Researcher: The target is a pseudouridine synthase from Bacteroidota, possibly just one domain of it.

Target sequence: MQRKKFSPKGNRSKKKAVEKPDYQSAKLQTTSEKADGIRLNKYIANSGVCSRREADKLIQSGQITADKEVITALGYKVKPGVVIRYNGRVLKPEKQVYLLLNKPKGFITTTSDPEGRRTVMDLVNNACGEKIFPVGRLDRVTTGLLLFTNDGELAKKLTLPTHKIKKIYQVELNKPITKRDFESIVGGVTLEDGKALVEDLAIVSDDGRVLGIEIHIGKNRIVRRIFEHLGYQVEKLDRVAYGQLTKKDLPRGNWRFLTEKEALWLK

Starting nanobody: QLQLVESGGGLVQAGGSMRLSCAASGSIINSSMGWHRQAPGKQRELVAAIYGSFTLYDDSVKGRFTISRDNTKNTVYLQMNSLKVEDTAVYYCARVDVDRGFRRYWGQGTQVTVSS

Predicted structure:
């Protein structure tokens, strides 16, 4: 006999507009940029035309003018009030965007994949009109917090090895942590590229297989390498905090904009 | 607002026993709980940790100290037996909540002094 038809009740609520905060771009500029102007390739990239590398090509080919003068010097700085044009079109910087994703498993952290694999851009491409990119990366099988922005200077700062932004991960191991290995991690294991300093470690499961780890080092795969060095397999890895940002009210696969306060704290 | 209140510290002679308590302001069922200590001039170090039935101990206290918890009272205990002068320290209760982004909370500490 006839199957009960599908209920439509969940489908209609998905089309809510997402309102983008106004981050007040002057609050987020560096002192050097205010005094000396902004490098032309950065100005062009911030206008949403292309990447900084591609902007260098546009400058060198003579497609960029400043107040009607063709500029081919890559070190040119755009001072306030100067009008920049690309093929006659006035360029204006895009609004700054700061977006937090709770990255699901199976997505590659890149803006473009030549092999056509699923990327984190597939999850955020409808969030805003501005061309945003991920800050740092999480492995395909790693989950959790991933920041996106069009603020290239902030992204560069946050990804510097010497920048000690707090990161907290939840790590699920194939077997319970031993006391010896716990103390080795706390004391800093020596990896092929140096001592891996860990700020905090806590057991967070009844069977001793799940740990919370705070680490400020930004080295490649550092959390996985710490545990693998000691003979564990990392079955799940979830970044649960990035600076003061958490997964509160942010389900897996979802994204939100940062508040103005959150964005300022990152600077 | 999470609060941790330690009690039970004081002066004890070597070879003696003492029990520390740490009362939490909320449920500890989903919390990683522990005792740390800081001797004069030294860094704070983990003494014992507990989550559910899983426990870890520093080698220097294994067999002498026992961490336990009472979830109905939201309290964690450290039973310290066969105390030594080197156990003299301020003992701190620590809590990490799974549900709160793994944020660590500390008590104010309680002094334990072991005299020879």
């Amino acid at each position: 006999m006839q199957r009960k038809k599908f209920s439509p009740k969940g489908n209609r609520s998905k089309k809510k507009a997402v309102e983008k905060p106004d981050y007040q771009s002057a609050k987020l500029q560096t002192t050097s940029e205010k005094a000396d102007g902004i490098r032309l390739n950065k100005y062009i990239a911030n206008s949403g035309v292309c990447s900084r590398r591609e902007a260098d090509k546009l400058i060198q080919s003579g497609q960029i003018t400043a107040d009607k003068e063709v500029i081919t010097a890559l070190g040119y700085k755009v001072k306030p009030g100067v009008v920049i044009r690309y093929n006659g079109r006035v360029l204006k910087p895009e609004k700054q965007v700061y977006l937090l994703l709770n990255k699901p498993k199976g997505f590659i952290t890149t803006t473009s994949d030549p092999e056509g694999r699923r990327t984190v851009m597939d999850l955020v491409n409808n969030a805003c009109g501005e061309k945003i990119f991920p800050v740092g990366r999480l492995d395909r099988v790693t989950t959790g917090l991933l920041l996106f922005t069009n603020d290239g200077e902030l992204a560069k700062k946050l990804t510097l090895p010497t920048h000690k932004i707090k990161k907290i991960y939840q790590v699920e191991l194939n077997k319970p942590i031993t006391k010896r290995d716990f103390e080795s991690i706390v004391g800093g294991v020596t990896l092929e590229d140096g001592k891996a300093l860990v700020e905090d470690l806590a057991i967070v499961s009844d069977d001793g297989r799940v740990l919370g780890i705070e680490i400020h080092i930004g080295k490649n795969r550092i959390v996985r390498r710490i545990f693998e060095h000691l003979g564990y397999q990392v079955e799940k890895l979830d970044r649960v905090a990035y600076g003061q940002l958490t997964k509160k009210d942010l389900p897996r696969g979802n994204w939100r904009f940062l508040t103005e306060k959150e964005a300022l704290w990152l600077k | 607002q999470l609060q941790l209140v330690e009690s039970g510290g004081g002066l004890v002679q070597a070879g003696g026993s003492m029990r520390l308590s740490c009362a939490a302001s909320g449920s500890i069922i989903n919390s990683s709980m522990g005792w740390h200590r800081q001797a004069p001039g030294k860094q704070r170090e983990l003494v014992a940790a507990i989550y559910g039935s899983f426990t870890l101990y520093d080698d220097s206290v294994k067999g002498r100290f026992t961490i336990s918890r009472d979830n109905t009272k939201n309290t964690v205990y450290l039973q310290m037996n066969s105390l030594k002068v080197e156990d003299t320290a301020v003992y701190y209760c620590a809590r990490v909540d799974v549900d709160r982004g793994f944020r660590r909370y500390w008590g104010q500490g309680t002094q334990v002094t072991v005299s020879s």

Where does the nanobody sit?

Modeller: Along target strand residues D200 to I203 and the following loop, V204 to G208. Nearby lie target helix residues K179, F182 and E183, and a strand patch of I168, Q170 and V240. Numbering is sequential along each chain, with no antibody scheme. All structures and binding effects here are computed, not measured, and may be mistaken.

Researcher: How do the binder swaps S to W at position 32 and Y to V at position 51 look for binding?

Modeller: Poor; predicted binding deteriorates sharply. Binder S32 in CDR1 normally hydrogen-bonds to the target's I203 backbone, while Y51 in CDR2 covers target I203 through D206. The variant cannot be placed reliably, so crowding by tryptophan is only a guess. The start remains our reference, the best design so far.

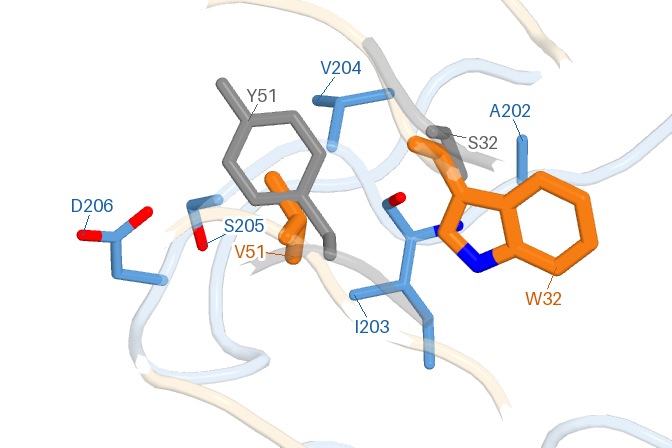
Binder Y51V and S32W beside target A202 to D206, with old side chains gray, new ones orange and target residues blue. Here and below, any dashes link polar atoms that lie close in one sampled model; the text counts only contacts that most of the models share.

Researcher: After Y to N at position 51 and R to H at position 104, how well does it bind?

Modeller: Far less well, by prediction. Binder N51 keeps target V204 and S205 but loses I203 and D206. In CDR3, H104 hydrogen-bonds to target D200 but lacks arginine's salt bridge there and its bond to the L201 backbone. Either shortening could be responsible.

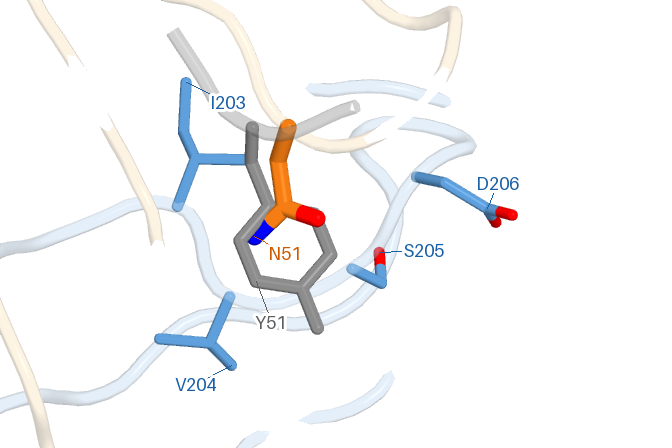
Binder Y51N beside target I203 to D206.

Researcher: Which direction does binding move with S to Y at position 53 and L to Q at position 56?

Modeller: Downward, in the model. Binder position 53 only grazes target D206 either way. Binder L56 rests against target K179, F182 and I203, whereas glutamine keeps only I203, suggesting that a polar amide suits this greasy spot less well.

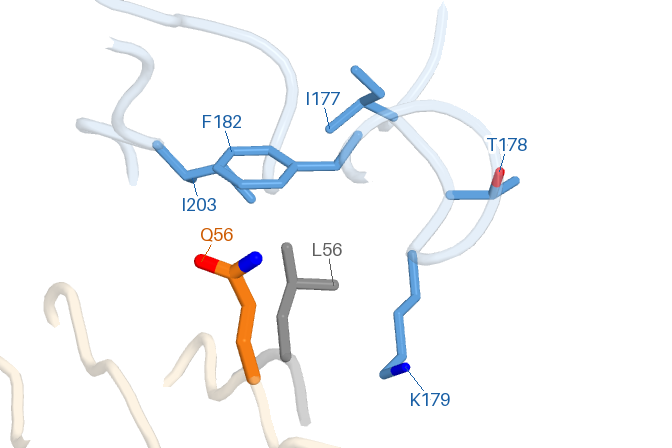
Binder L56Q with target K179, F182 and I203.

Researcher: Consider Y to L at position 57 and F to L at position 102. Does that raise, lower or preserve binding?

Modeller: It raises predicted binding, and this becomes the reference. In CDR3, L102 retains target I168, Q170, V204 and V240, losing only G212, so a ring seems unnecessary. In CDR2, Y57 merely brushes target K179, but L57 makes a backbone hydrogen bond to it, and binder S53 gains one to target D206. Neither swap can be credited alone.

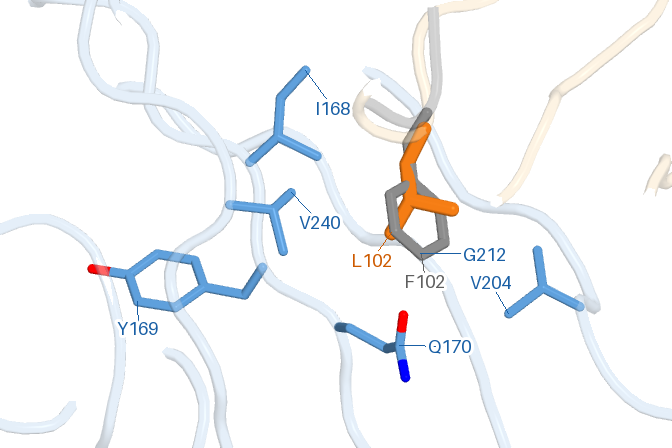
Binder F102L among target I168, Q170, V204 and V240.

Researcher: How do S to R at position 32 and L to T at position 102 look?

Modeller: Poor; modelled binding falls steeply, and no dependable placement emerges. Arginine may be too long for serine's spot by the target's I203 backbone, and the small, polar threonine may cover target I168, V204 and V240 less well than leucine.

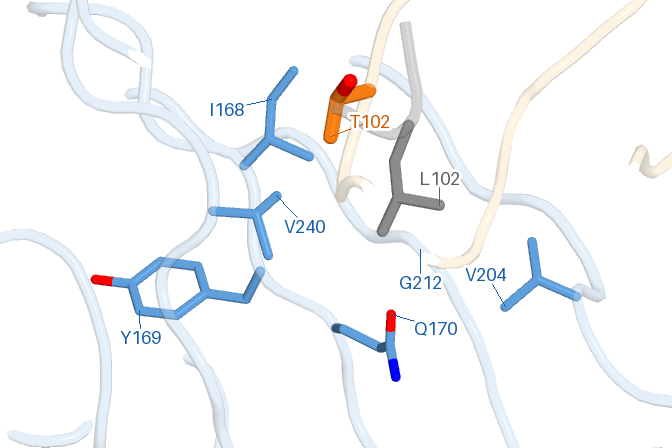
Binder L102T, overlaid on the earlier design's pose, near target I168, Q170, V204 and V240.

Researcher: After V to P at position 98 and G to P at position 101, how well does it bind?

Modeller: It is expected to bind much less well. Binder P98 keeps target V204, and P101 meets target I168, A241 and T246, where glycine only skims I168 and V240. But binder L57 loses its hydrogen bond to target K179, and binder D59 its salt bridge. Perhaps a stiffer CDR3 changes how the whole nanobody sits.

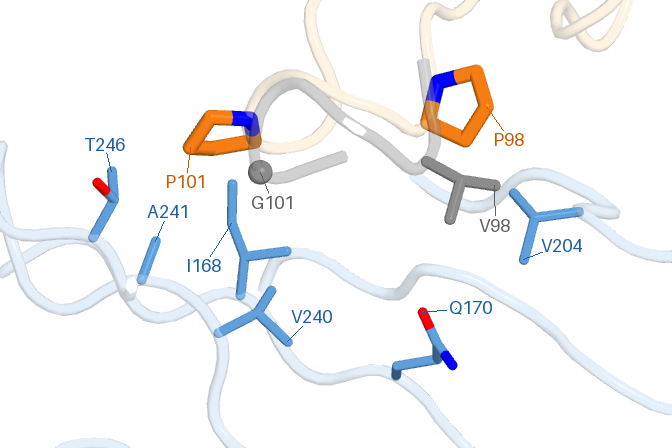
Binder V98P and G101P with target I168, V204, A241 and T246.

Researcher: Which way does binding move with Y to L at position 51 and R to N at position 104?

Modeller: Far downward, by prediction. Binder L51 holds target V204 to D206 but drops I203, and the short, neutral N104 loses arginine's hold on target D200 and L201. The nanobody settles differently, giving up its bonds to target K179 too.

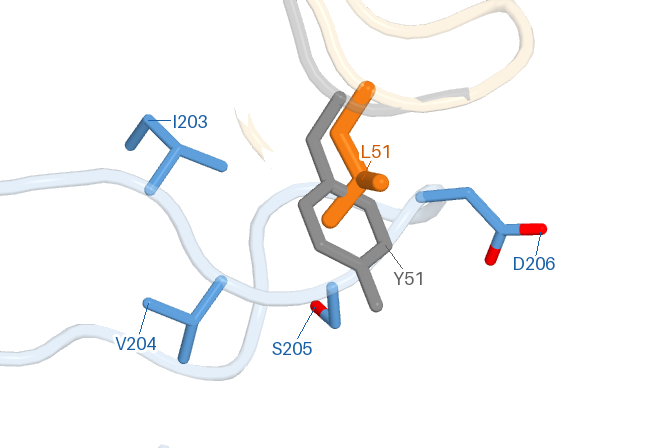
Binder Y51L against target I203 to D206.

Researcher: Consider F to L at position 54 and D to P at position 58. Is binding raised, lowered or preserved?

Modeller: Raised, the model says, so both CDR2 swaps join the reference. Binder L54 keeps target I203 and D206 while releasing D207 and G208. Binder D58 sits near the similarly negative target E183, whereas neutral proline only brushes E183 and K179. Relief of that repulsion is plausible, though this step doesn't isolate it. The gain comes despite binder Y51 and L56 losing target I203, and binder S53 losing its hydrogen bond.

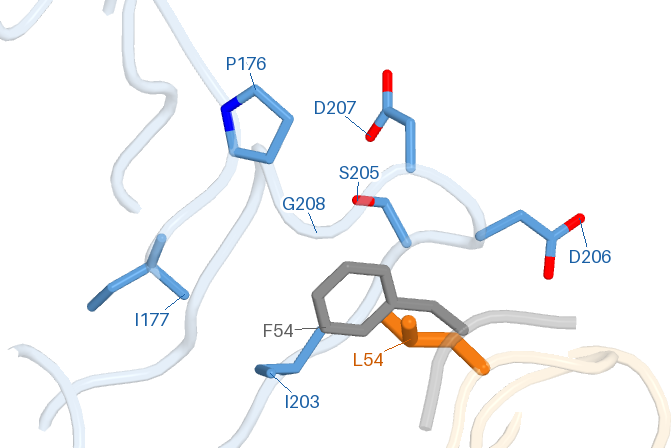
Binder F54L beside target I203 and D206 to G208.

Researcher: How do P to K at position 58 and L to S at position 102 look?

Modeller: Poor; predicted binding is far worse, with no trustworthy structure to inspect. Binder P58 has little contact to lose, while L102 lies against target Q170, V204 and V240. Serine would remove that nonpolar bulk, and lysine might repel target K179.

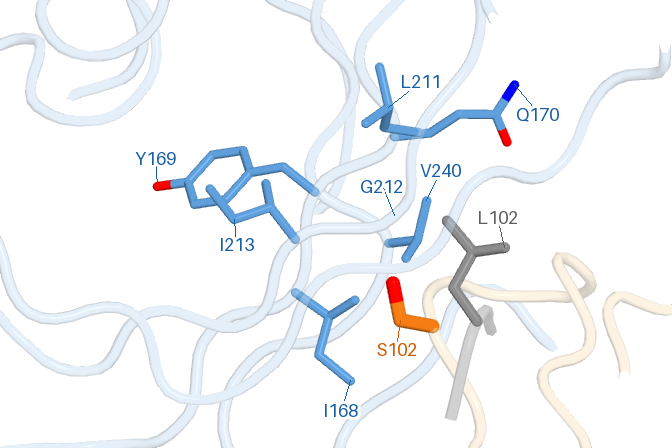
Binder L102S, superimposed on the earlier design's pose, near target I168, Q170 and V240.

Researcher: After Y to M at position 51 and S to N at position 53, how well does it bind?

Modeller: About as well as before, by prediction, so the reference stands. Binder M51 keeps target V204 and S205 but not D206, and N53 loses serine's faint touch on D206. Methionine's long, flexible, nonpolar chain may stand in for the ring.

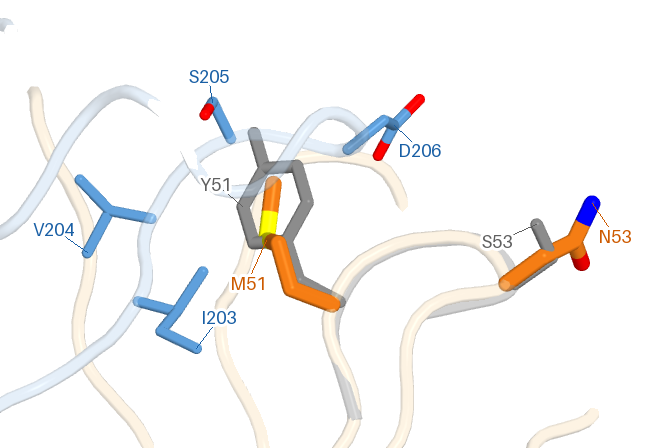
Binder Y51M and S53N with target I203 to D206.

Researcher: Which direction does binding take with Y to R at position 51 and V to W at position 98?

Modeller: Steeply downward, as computed. Binder R51 adds target I203 and a salt bridge to D206, and W98 reaches beyond target V204 to Q170 and G212. Those gains don't explain the drop. The cost may lie elsewhere: binder L102 loses target Q170, and binder R104 its bond to the target's L201 backbone.

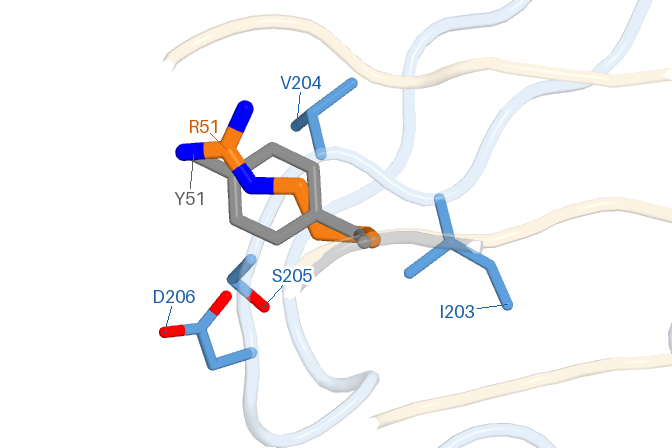
Binder Y51R alongside target I203 to D206.

Researcher: Consider L to Y at position 56 and P to V at position 58. Does this step raise, lower or preserve binding?

Modeller: It lowers predicted binding. Binder Y56 keeps target F182 but trades K179 for E183, and V58 lacks even proline's light contact. Binder L57 and D59 lose their bonds to target K179, possibly because the larger ring or the loss of proline repositions this segment.

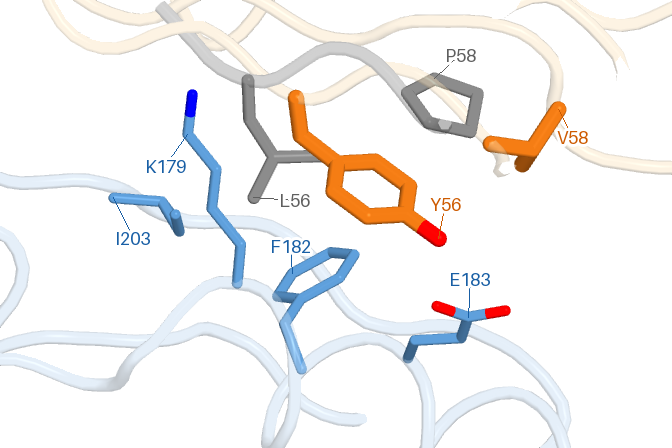
Binder L56Y and P58V with target K179, F182, E183 and I203.

Researcher: How do S to D at position 32 and R to Y at position 103 look?

Modeller: Poor; computed binding drops heavily, and the variant's position is uncertain. Replacing binder R103 should ease repulsion from target K166. However, aspartate cannot donate a hydrogen bond as serine can, and its charge may be costly against the target's I203 backbone.

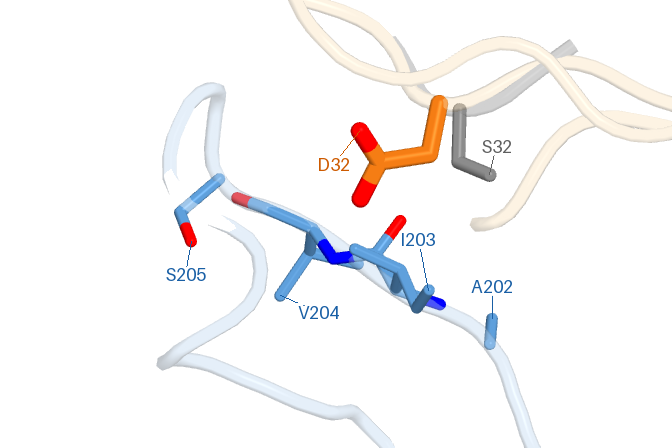
Binder S32D, placed on the earlier design's pose, beside target A202 to S205.

Researcher: After L to D at position 54 and P to Y at position 58, how well does it bind?

Modeller: Much less well, in the prediction. Binder D54 loses leucine's contacts with target I203 and D206, perhaps repelled by that acidic loop. Binder Y58 leans on target E183, which proline only skims, but the nanobody moves and its Y51 leaves target V204 to D206.

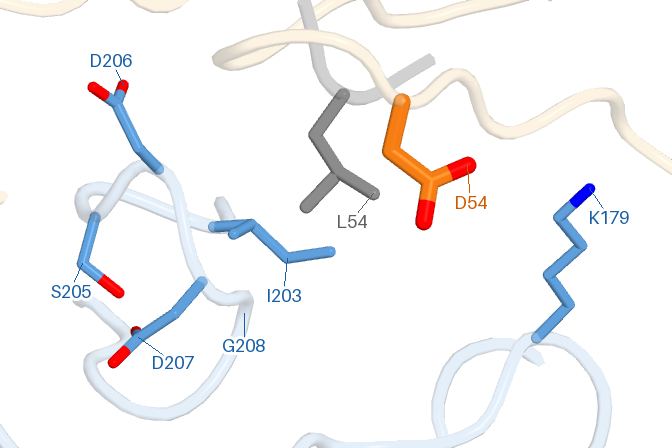
Binder L54D near target I203, D206 and D207.

Researcher: Which design comes out best overall?

Modeller: The one carrying leucines at positions 54, 57 and 102 and proline at 58. It is predicted to bind far better than the start, with a confidently modelled interface.

Final sequence: QLQLVESGGGLVQAGGSMRLSCAASGSIINSSMGWHRQAPGKQRELVAAIYGSLTLLPDSVKGRFTISRDNTKNTVYLQMNSLKVEDTAVYYCARVDVDRGLRRYWGQGTQVTVSS

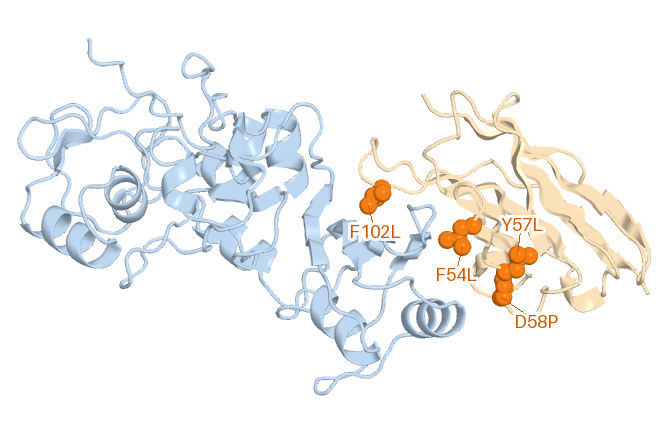
The final complex, with the target pale blue, the binder pale orange and side chains that differ from the start as orange spheres.

Researcher: So what does this target want from a binder?

Modeller: The swaps come in pairs, so preferences at single positions are inferences. The predictions favor three polar anchors: a small serine at binder 32 for the target's I203 backbone, a long, positive arginine at binder 104 for target D200 and L201, and bonds from binder L57 and D59 to target K179.

Around these, they favor nonpolar packing: tyrosine or methionine at binder 51 over target V204 and S205, and leucines at binder 54, 56 and 102 against target I203, F182 and V240 respectively. Proline appears preferable to aspartate at binder 58, near target E183.

They disfavor bulk or charge at binder 32, an acid at 54, small polar residues at 102, shorter side chains at 104, and paired prolines in CDR3. Avoid adding contacts at the expense of the anchors, a trade that repeatedly lowers predicted binding.